Substitutions in a nanobody against UPF0284 protein YN1551_0030

The target is YN1551_0030 from Saccharolobus islandicus: MIKEYYGAETFILNKDFAYILVIGTTDVSLIPGLTIAGATPELTHFTPAADAEYVLLGKCKSINTIPVSPTGIPTPALLTRASLSFINPLKIVVNAGSRILPKIPYIDLQGEPGKDIRKQALSMEKVNNIMENSIKLGEELSNEYELIMIGESIPAGTTTAMATLLALGYDAMDKVSSASPDNPKELKRKVVEEALRNLPTDSLQRLAKVSDPVLLGVAGTSLGFKGKILLAGGTQMTAAAAIINEFDKNKLKDITIGTTKWIVEDKFADMLSLAKQVGVKVLASMLDLSISAYEGIRAYEKGYVKEGVGAGGSAIMALVRGVSNNTLVRKIDELYSELVGSNNLHI

The starting nanobody is: QVQLVETGGGLVQPGGSLRLSCTASGFTFDDYAMNWVRQAPGKGLEWLSGVTYSGGSTYYVDSVKGRFTISRDNAKNTLYLQMNSLQPDDTAVYFCAKETHWRDTSWKLFDYWGQGTQVTVSS

A model of the two together, with the target as the first chain:
Amino acid sequence: MIKEYYGAETFILNKDFAYILVIGTTDVSLIPGLTIAGATPELTHFTPAADAEYVLLGKCKSINTIPVSPTGIPTPALLTRASLSFINPLKIVVNAGSRILPKIPYIDLQGEPGKDIRKQALSMEKVNNIMENSIKLGEELSNEYELIMIGESIPAGTTTAMATLLALGYDAMDKVSSASPDNPKELKRKVVEEALRNLPTDSLQRLAKVSDPVLLGVAGTSLGFKGKILLAGGTQMTAAAAIINEFDKNKLKDITIGTTKWIVEDKFADMLSLAKQVGVKVLASMLDLSISAYEGIRAYEKGYVKEGVGAGGSAIMALVRGVSNNTLVRKIDELYSELVGSNNLHI
Amino acid sequence: QVQLVETGGGLVQPGGSLRLSCTASGFTFDDYAMNWVRQAPGKGLEWLSGVTYSGGSTYYVDSVKGRFTISRDNAKNTLYLQMNSLQPDDTAVYFCAKETHWRDTSWKLFDYWGQGTQVTVSS
């Protein structure tokens, strides 16, 4: 079951497509707030590489196991792989600027890892590289496809997404602030408020200051592609859509965000308000994980993780092809059982 | 306001036992996995143990497996750590940590911590 918002339609999604996974890192993920021995910053840096490897190979090469919480809650890459197993699209990994490179073939956008947005996220040289090379990628994909799906993996990517939306003039802070706990210092809010000081007037210079390589890679690929695009993600994809709209106001008619129910139902955010402001259509997967045999999978119904690596979009693509909720959950449980049965969940 | 309060620390001889408690308020306790983390003098934070939101599964770092037992009582909003066979290198401040509902693609595992309780194992 798929829920439609703002005029989104599902019939175009039943075409052959390529899945484009854009990966990167940002030093925003390193800002002090939580550092734990055993669940360390280096695991954070490995997440994009491990996600990409798992989606493509069904195993990781960069670390011993897929990213998983201490209590067995896995990366959404597991959900993505399960959904895509019923379709088997071409999968292309795109490195926009990751500190840890995946041990699989990838297209390099000649970017860099994002730096702390409180100073300067990216050099203008690297912004130009990412935009030019991703636009070219989108143009080349147009020769083979009428539809692409674009996912993302970047730790702390919702913080840079909020900064990007605000820097482009969207009302994004109120959504983040209303979700904040009572602790008098909300780290995400403080980081974003500092990042927004002294913004340049040029849109591309604003993006160099406060965005991340993945947002730029997603936006540039979309700008170059001539067909229909499913942006597979949550709040970060509203930021990508905002960048796209900044540089081509007619492009959003060909773009839909495909997300999860946990994103659209999140009481501590308002993804639908952001999508409405930007003018982008939304589809939400209503995949029900409560029937999973595994507590680590059922935790998604409690609001753990919510989205990433194209989990919502890939579920939507399977559902429109007639794959049932029960079939998807059986596949998810199969993949999870293989992970638990072959690996120690200790990190 | 989220609040986690650890109790039950103290001085104990090698081979002894302690039971730590963590009382939670300000959030729906049984919606979240809970964890114990420690910091020994001059060292970084070390994850020790976790328990799922229902209490149905438990996880341990190898160095405490068999000696420590994590549990939770969702009716009392309380997390426990039973520590047996304590040794001098278990000396640390012990923290209760709330596992986050992951809001973005970052792997930020814990969003709230208690103040910690000191455990000292000394002959």
């Amino acid at each position: 079951m798929i829920k439609e918002y703002y005029g989104a339609e599902t019939f175009i999604l039943n075409k052959d497509f390529a899945y484009i996974l854009v990966i990167g890192t940002t030093d925003v993920s390193l800002i002090p707030g939580l550092t734990i021995a055993g669940a360390t910053p280096e695991l954070t840096h490995f997440t994009p590489a491990a996600d990409a490897e798992y989606v493509l190979l069904g195993k990781c090469k960069s670390i011993n196991t897929i990213p998983v919480s201490p209590t067995g809650i896995p990366t959404p890459a597991l959900l993505t792989r399960a959904s895509l197993s019923f379709i088997n699209p071409l999968k292309i990994v795109v490195n926009a600027g990751s500190r840890i490179l995946p041990k699989i073939p990838y297209i390099d956008l000649q970017g860099e890892p994002g730096k702390d947005i409180r100073k300067q996220a990216l050099s203008m040289e690297k912004v130009n590289n990412i935009m030019e090379n991703s636009i070219k990628l989108g143009e080349e994909l147009s020769n083979e496809y009428e539809l692409i799906m674009i996912g993302e993996s970047i730790p702390a990517g919702t913080t840079t997404a909020m900064a990007t939306l605000l820097a482009l003039g969207y009302d994004a802070m109120d959504k983040v602030s209303s979700a904040s706990p009572d602790n008098p210092k909300e780290l995400k809010r403080k980081v974003v408020e500092e990042a927004l000081r002294n913004l340049p007037t040029d849109s591309l210079q604003r993006l160099a200051k406060v965005s991340d390589p993945v947002l730029l890679g997603v936006a540039g690929t979309s700008l170059g592609f001539k067909g229909k695009i499913l942006l597979a993600g949550g709040t970060q994809m509203t930021a990508a859509a905002a960048i796209i709209n900044e540089f081509d106001k007619n492009k959003l008619k060909d773009i839909t965000i495909g997300t999860t129910k946990w994103i659209v139902e999140d009481k501590f955010a308002d993804m639908l308000s952001l999508a409405k402001q930007v003018g982008v259509k939304v589809l939400a997967s209503m995949l029900d994980l409560s029937i999973s045999a595994y507590e680590g999978i059922r935790a998604y119904e409690k609001g753990y993780v919510k989205e990433g690596v194209g989990a919502g979009g890939s579920a939507i693509m399977a559902l429109v092809r007639g794959v049932s909720n029960n079939t998807l959950v059986r596949k998810i449980d199969e993949l999870y059982s293989e992970l638990v049965g072959s690996n120690n969940l200790h990190i | 306001q989220v609040q986690l309060v650890e109790t039950g620390g103290g001085l104990v001889q090698p081979g002894g036992s302690l039971r730590l408690s963590c009382t939670a308020s300000g959030f729906t306790f049984d919606d979240y996995a809970m964890n114990w983390v420690r910091q020994a003098p001059g060292k970084g934070l070390e994850w020790l143990s976790g328990v799922t939101y229902s209490g149905g599964s438990t996880y341990y770092v190898d160095s405490v497996k068999g000696r420590f037992t994590i549990s939770r009582d969702n009716a009392k909003n309380t997390l426990y750590l039973q520590m047996n066979s304590l040794q001098p290198d278990d000396t640390a401040v012990y923290f209760c940590a709330k596992e986050t509902h992951w809001r973005d693609t970052s792997w930020k595992l814990f969003d709230y911590w208690g103040q910690g309780t000191q455990v000292t194992v000394s002959s």

In the starting complex, binder D31 in CDR1 forms a salt bridge with target K302, and CDR2 gathers around target E295. Binder E99 in CDR3 meets the target's S69–T71 loop, while framework W113 rests on target L34 and I36. Numbering runs sequentially along each chain, following no antibody scheme.

All structures and binding effects here are computed predictions, not laboratory measurements. Each trial modifies the parent, meaning the best design so far, and is compared with it.

1. What is the verdict on V51→F/E99→V: tighter, looser or the same predicted binding? Much looser. In the parent, binder V51 in CDR2 only grazes target T71, while binder E99 hydrogen-bonds to target S69 and T71. Valine's side chain cannot make those bonds, and phenylalanine may crowd CDR2. The variant has no reliable pose, so either could be responsible, and neither is kept.

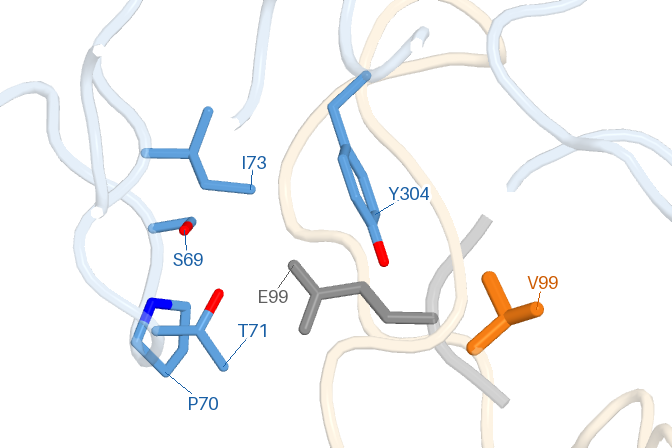
E99→V near target S69, T71 and Y304, with the old side chain gray, the new one orange and target residues blue. Throughout, dashed lines are the polar contacts of just the one model drawn; the description keeps to bonds found in a majority of the models.

2. Does V51→L/G56→H help or hurt modelled binding? Neither, and the parent stays. Both CDR2 positions remain at the fringe, 51 beside target T71 and 56 beside target E295. Framework W47 picks up packing against target I36, A39 and H346, but with no evident net benefit.

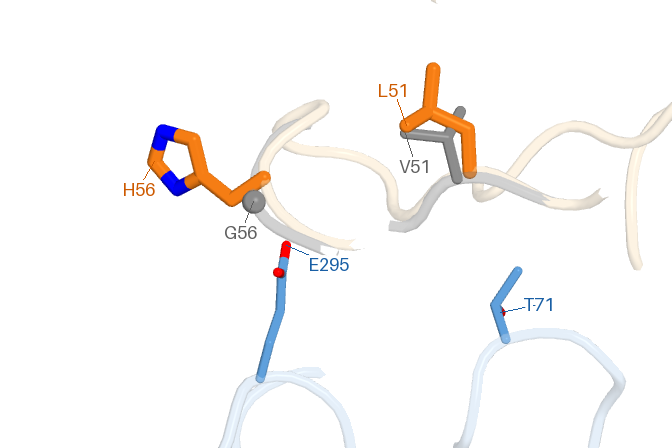
V51→L/G56→H beside target T71 and E295.

3. Judge the L109→I/Y112→W variant: does predicted binding drop? Yes, it drops, and the pair is set aside. In the parent's CDR3, L109 brushes target L34 and P70, and Y112 brushes target D182. Such faint contacts do not explain the loss, and the variant cannot be placed with confidence.

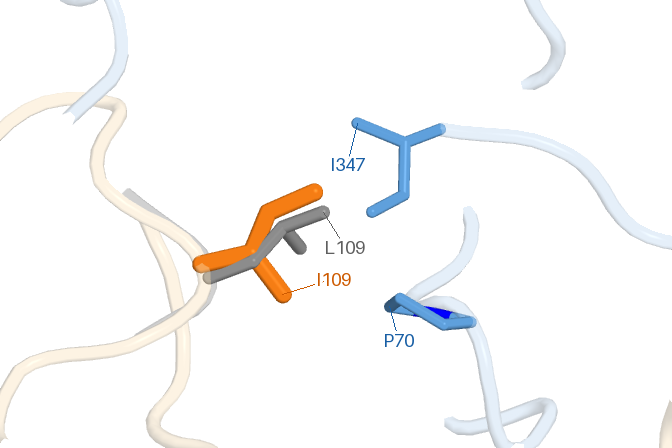
L109→I near target P70 and I347, with the parent overlaid on the variant's pose.

4. In computed binding, is V51→I/H101→Y an improvement or a regression? An improvement, and both substitutions pass into the parent. Binder I51, like valine, hardly reaches target T71. In CDR3, H101 only skims target V305, whereas Y101 lies against target A179, S180, Y304, V305 and K306 and makes a backbone-to-backbone hydrogen bond with A179. Binder R103 also gains contact with target V305. The larger ring plausibly fills space between target loops, though this trial cannot divide the credit between the substitutions.

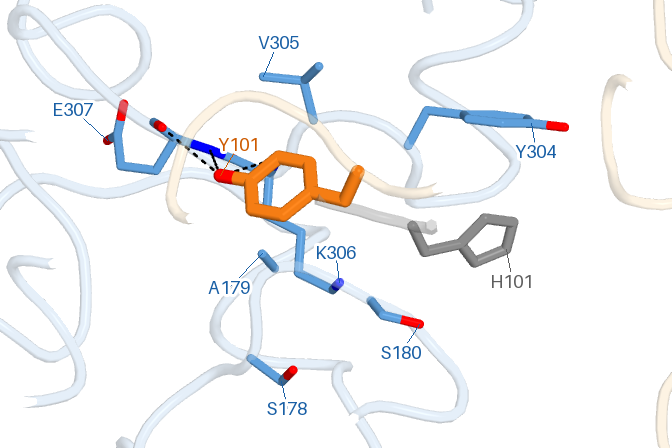
H101→Y among target A179, S180, Y304, V305 and K306.

5. Would Y101→H/W102→K be a gain or a loss for predicted binding? A large loss, so the parent stands. Histidine replaces the tyrosine just described. Lysine replaces a CDR3 tryptophan that nestles against target P67, P74, T75, P76 and V305 and hydrogen-bonds to the backbone of target I73. A flexible, charged chain probably suits that proline-rich surface poorly, but no dependable pose emerges and the effects cannot be separated.

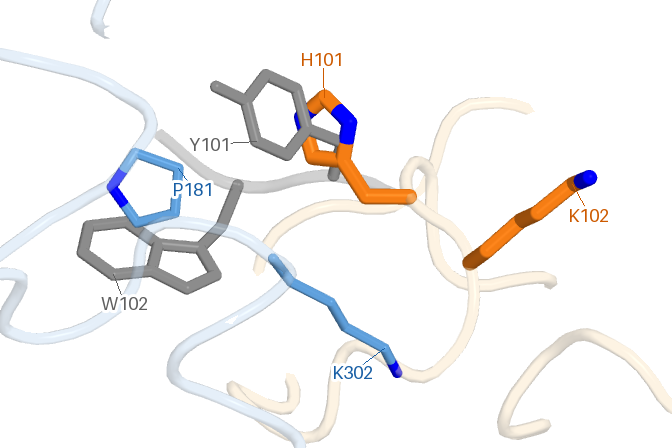
Y101→H/W102→K near target P181 and K302, with the parent overlaid on the variant's pose.

6. Give a verdict on G56→H alone: is modelled binding tighter, looser or the same? Looser, so glycine stays. Either residue sits just within reach of target E295, and the changes occur elsewhere. Despite some new contacts, binder K98 loses its salt bridge to target D182, and binder Y101 its backbone bond to target A179. The effect seems indirect and, given the neutral result in trial 2, may depend on the surrounding sequence.

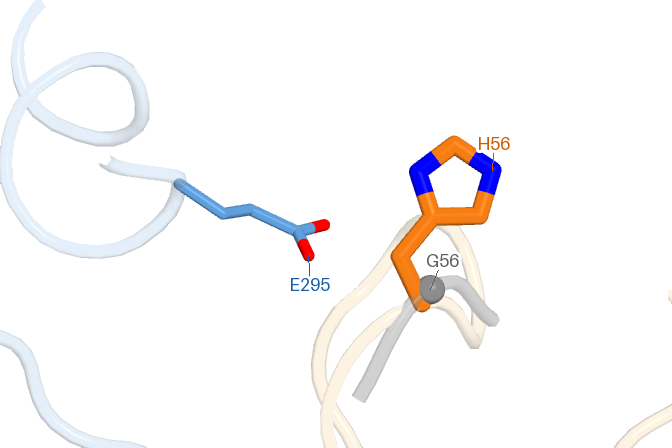
G56→H beside target E295.

7. Does Y101→H/S106→T help or hurt predicted binding? It hurts badly, and neither substitution is retained. The variant, which lacks a credible pose, gives up the tyrosine and adds a methyl branch where CDR3's S106 meets target P155. Sharing Y101→H with trial 5 makes that substitution a suspect, although neither trial isolates it.

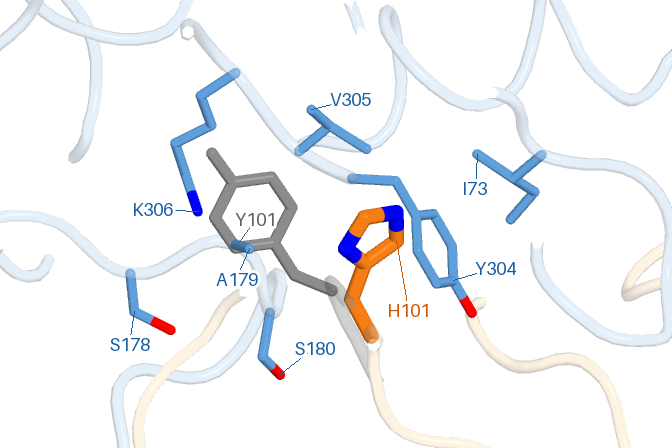
Y101→H among target I73, A179, Y304 and V305.

8. Consider I51→W: does computed binding drop? Yes, steeply, and isoleucine stays. Binder I51 has little contact with target T71 to lose, and the variant's placement is too uncertain to interpret. This position usually faces into the nanobody's core, so a bulky ring may distort CDR2. That would fit trial 1's phenylalanine and the tolerance of valine, leucine and isoleucine.

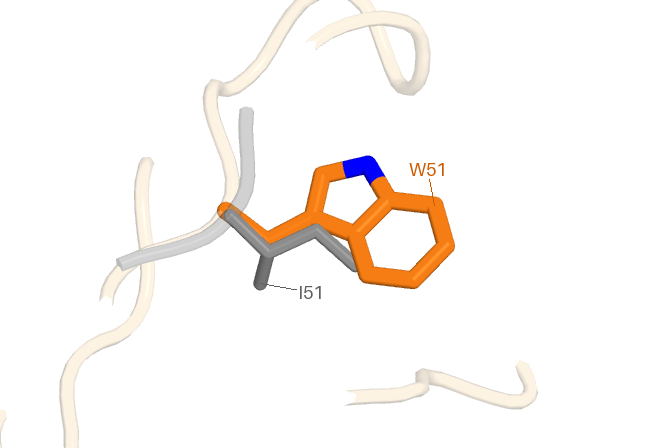
I51→W, with the parent overlaid on the variant's pose and no target residue near enough to draw.

9. Is W107→G an improvement or a regression in predicted binding? A large improvement, and it joins the parent. In CDR3, W107 lies against target L43, P67 and V68, hydrogen-bonding to target T47 and the L43 backbone. G107 instead bonds backbone to backbone with target S29, and the pose shifts. Binder W102 now occupies the vacated patch, binder Y32 bonds to the backbone of target D182, and binder Y53 reaches target R298, although binder Y101 loses its A179 bond. Removing bulk and freeing the backbone probably lets the whole loop settle more favorably.

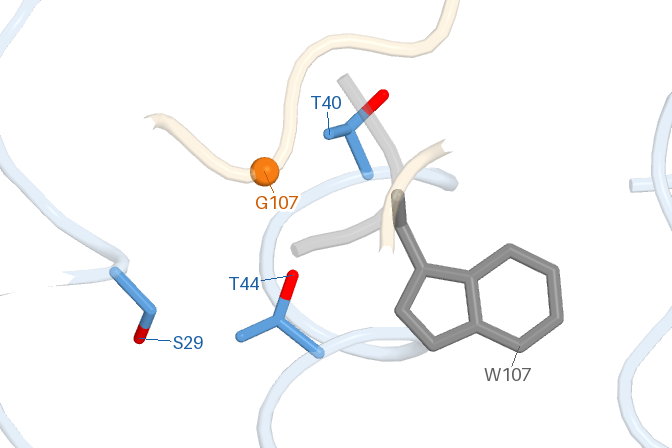
W107→G near target S29, T40 and T44, with the parent overlaid on the variant's pose.

10. Would K98→M be a gain or a loss for modelled binding? A loss, and it is discarded. At the base of CDR3, K98 forms a salt bridge with target D182, which the similarly sized but uncharged methionine scarcely contacts. Other contacts come and go, including a lost hydrogen bond from binder W102 to target T47, but the missing charge is the simplest explanation.

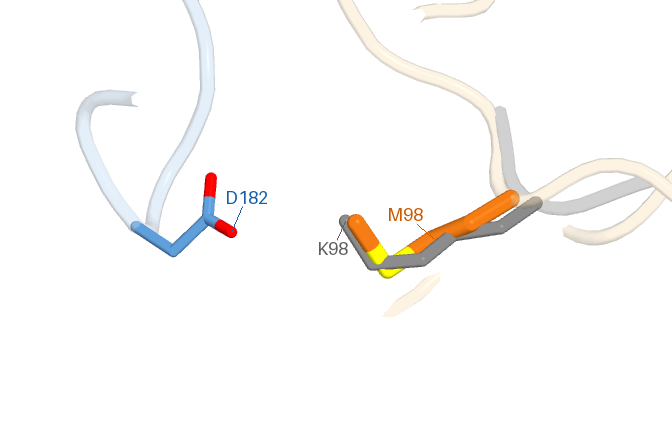
K98→M beside target D182.

11. What is the verdict on W102→L: tighter, looser or the same predicted binding? Far looser, so tryptophan remains. In this parent, W102 covers target L43, P67, V68 and S69 and hydrogen-bonds to target T47. Leucine offers less surface and no side-chain donor, which suggests that being hydrophobic is not enough here, though there is no trustworthy pose to check.

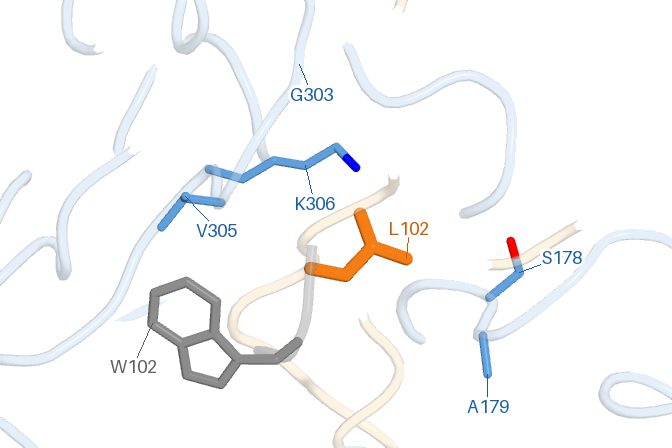
W102→L near target S178, A179 and V305, with the parent overlaid on the variant's pose.

12. Does K98→R help or hurt computed binding? It helps slightly and is carried forward. Both residues form a salt bridge with target D182, supporting the case for a positive charge here. Arginine's broad guanidinium group may meet the carboxylate at a better angle, but the contacts themselves show no difference.

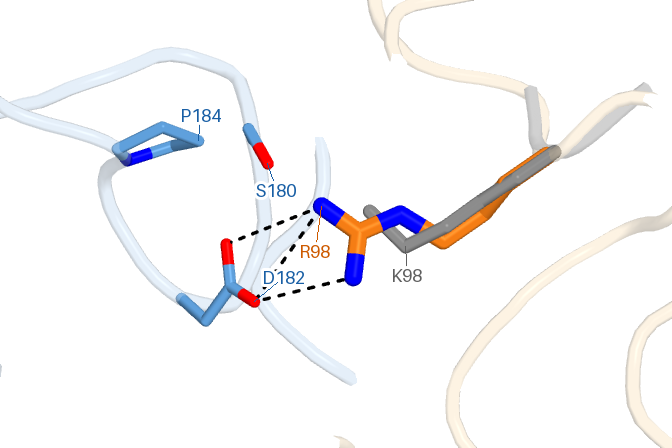
K98→R near target S180, D182 and P184.

13. Judge Y101→M: does predicted binding drop? Yes, sharply, and the parent is unchanged. Binder Y101 now sits against target I73, A179 and V305 and hydrogen-bonds to the backbone of target P74 and T75. Methionine instead leans on target Y304 and makes a backbone bond with V305. The pose shifts, and binder Y32 loses its packing with target P181 and its bond to the D182 backbone. The tyrosine's ring and hydroxyl appear to help position the whole binder.

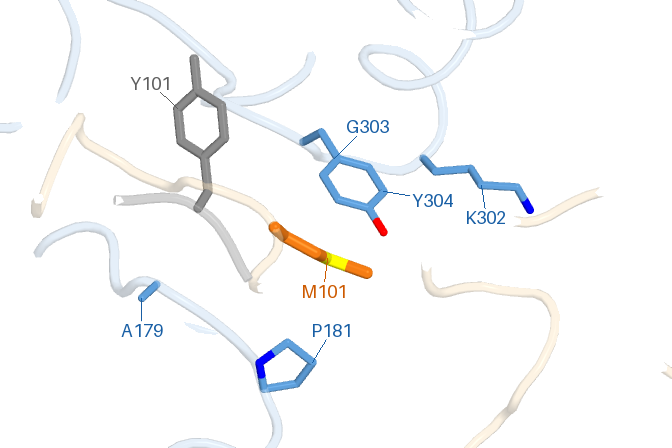
Y101→M near target A179, P181 and Y304, with the parent overlaid on the variant's pose.

14. In modelled binding, is Y101→N an improvement or a regression? A regression, though milder than with methionine, and tyrosine is kept. Asparagine touches target V305 and hydrogen-bonds to its backbone, but gives up target I73, P74, T75 and A179. Binder Y32 also loses its hold on target P181 and D182. A short polar side chain apparently replaces only part of what tyrosine provides.

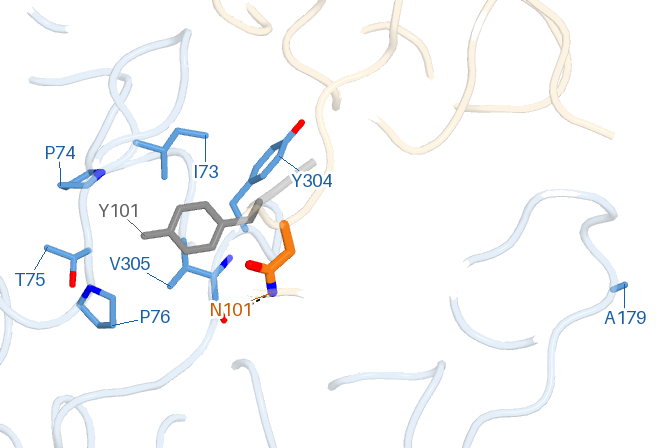
Y101→N among target I73, P74, T75, A179 and V305.

The best design overall carries V51→I/K98→R/H101→Y/W107→G: QVQLVETGGGLVQPGGSLRLSCTASGFTFDDYAMNWVRQAPGKGLEWLSGITYSGGSTYYVDSVKGRFTISRDNAKNTLYLQMNSLQPDDTAVYFCARETYWRDTSGKLFDYWGQGTQVTVSS

It is predicted to bind far better than the start, with moderate confidence in the modelled interface.

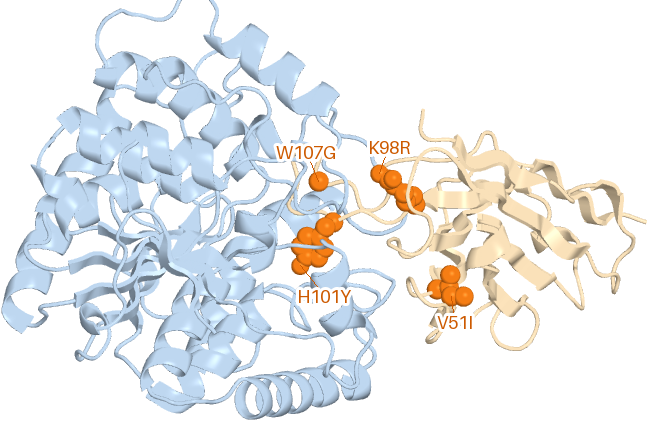
The final complex, with the target pale blue, the binder pale orange and side chains that differ from the start as orange spheres.

For this target, the predictions favor an interface led by CDR3. They prefer tyrosine at binder position 101, combining packing with hydrogen bonds to the target backbone, and tryptophan at 102, covering the target's L43, P67 and V68 patch. Position 98 does best with a positive charge facing target D182, with arginine slightly ahead of lysine. At 107, glycine is strongly preferred to tryptophan.

Supporting contacts, none tested alone, pair binder D31, R103 and D104 with the opposite charges of target K302, D51 and K188, respectively. Binder T52 and S54 hydrogen-bond to target E295, binder E99 does so to target S69 and T71, and binder F110 and W113 cover target I36.

The predictions argue against shrinking the aromatics at binder positions 101 and 102, neutralizing 98, or putting a large ring at 51, where a modest aliphatic side chain suffices. Histidine at 56 is also best avoided, and E99→V and L109→I/Y112→W warrant caution, although they are tested only in combinations.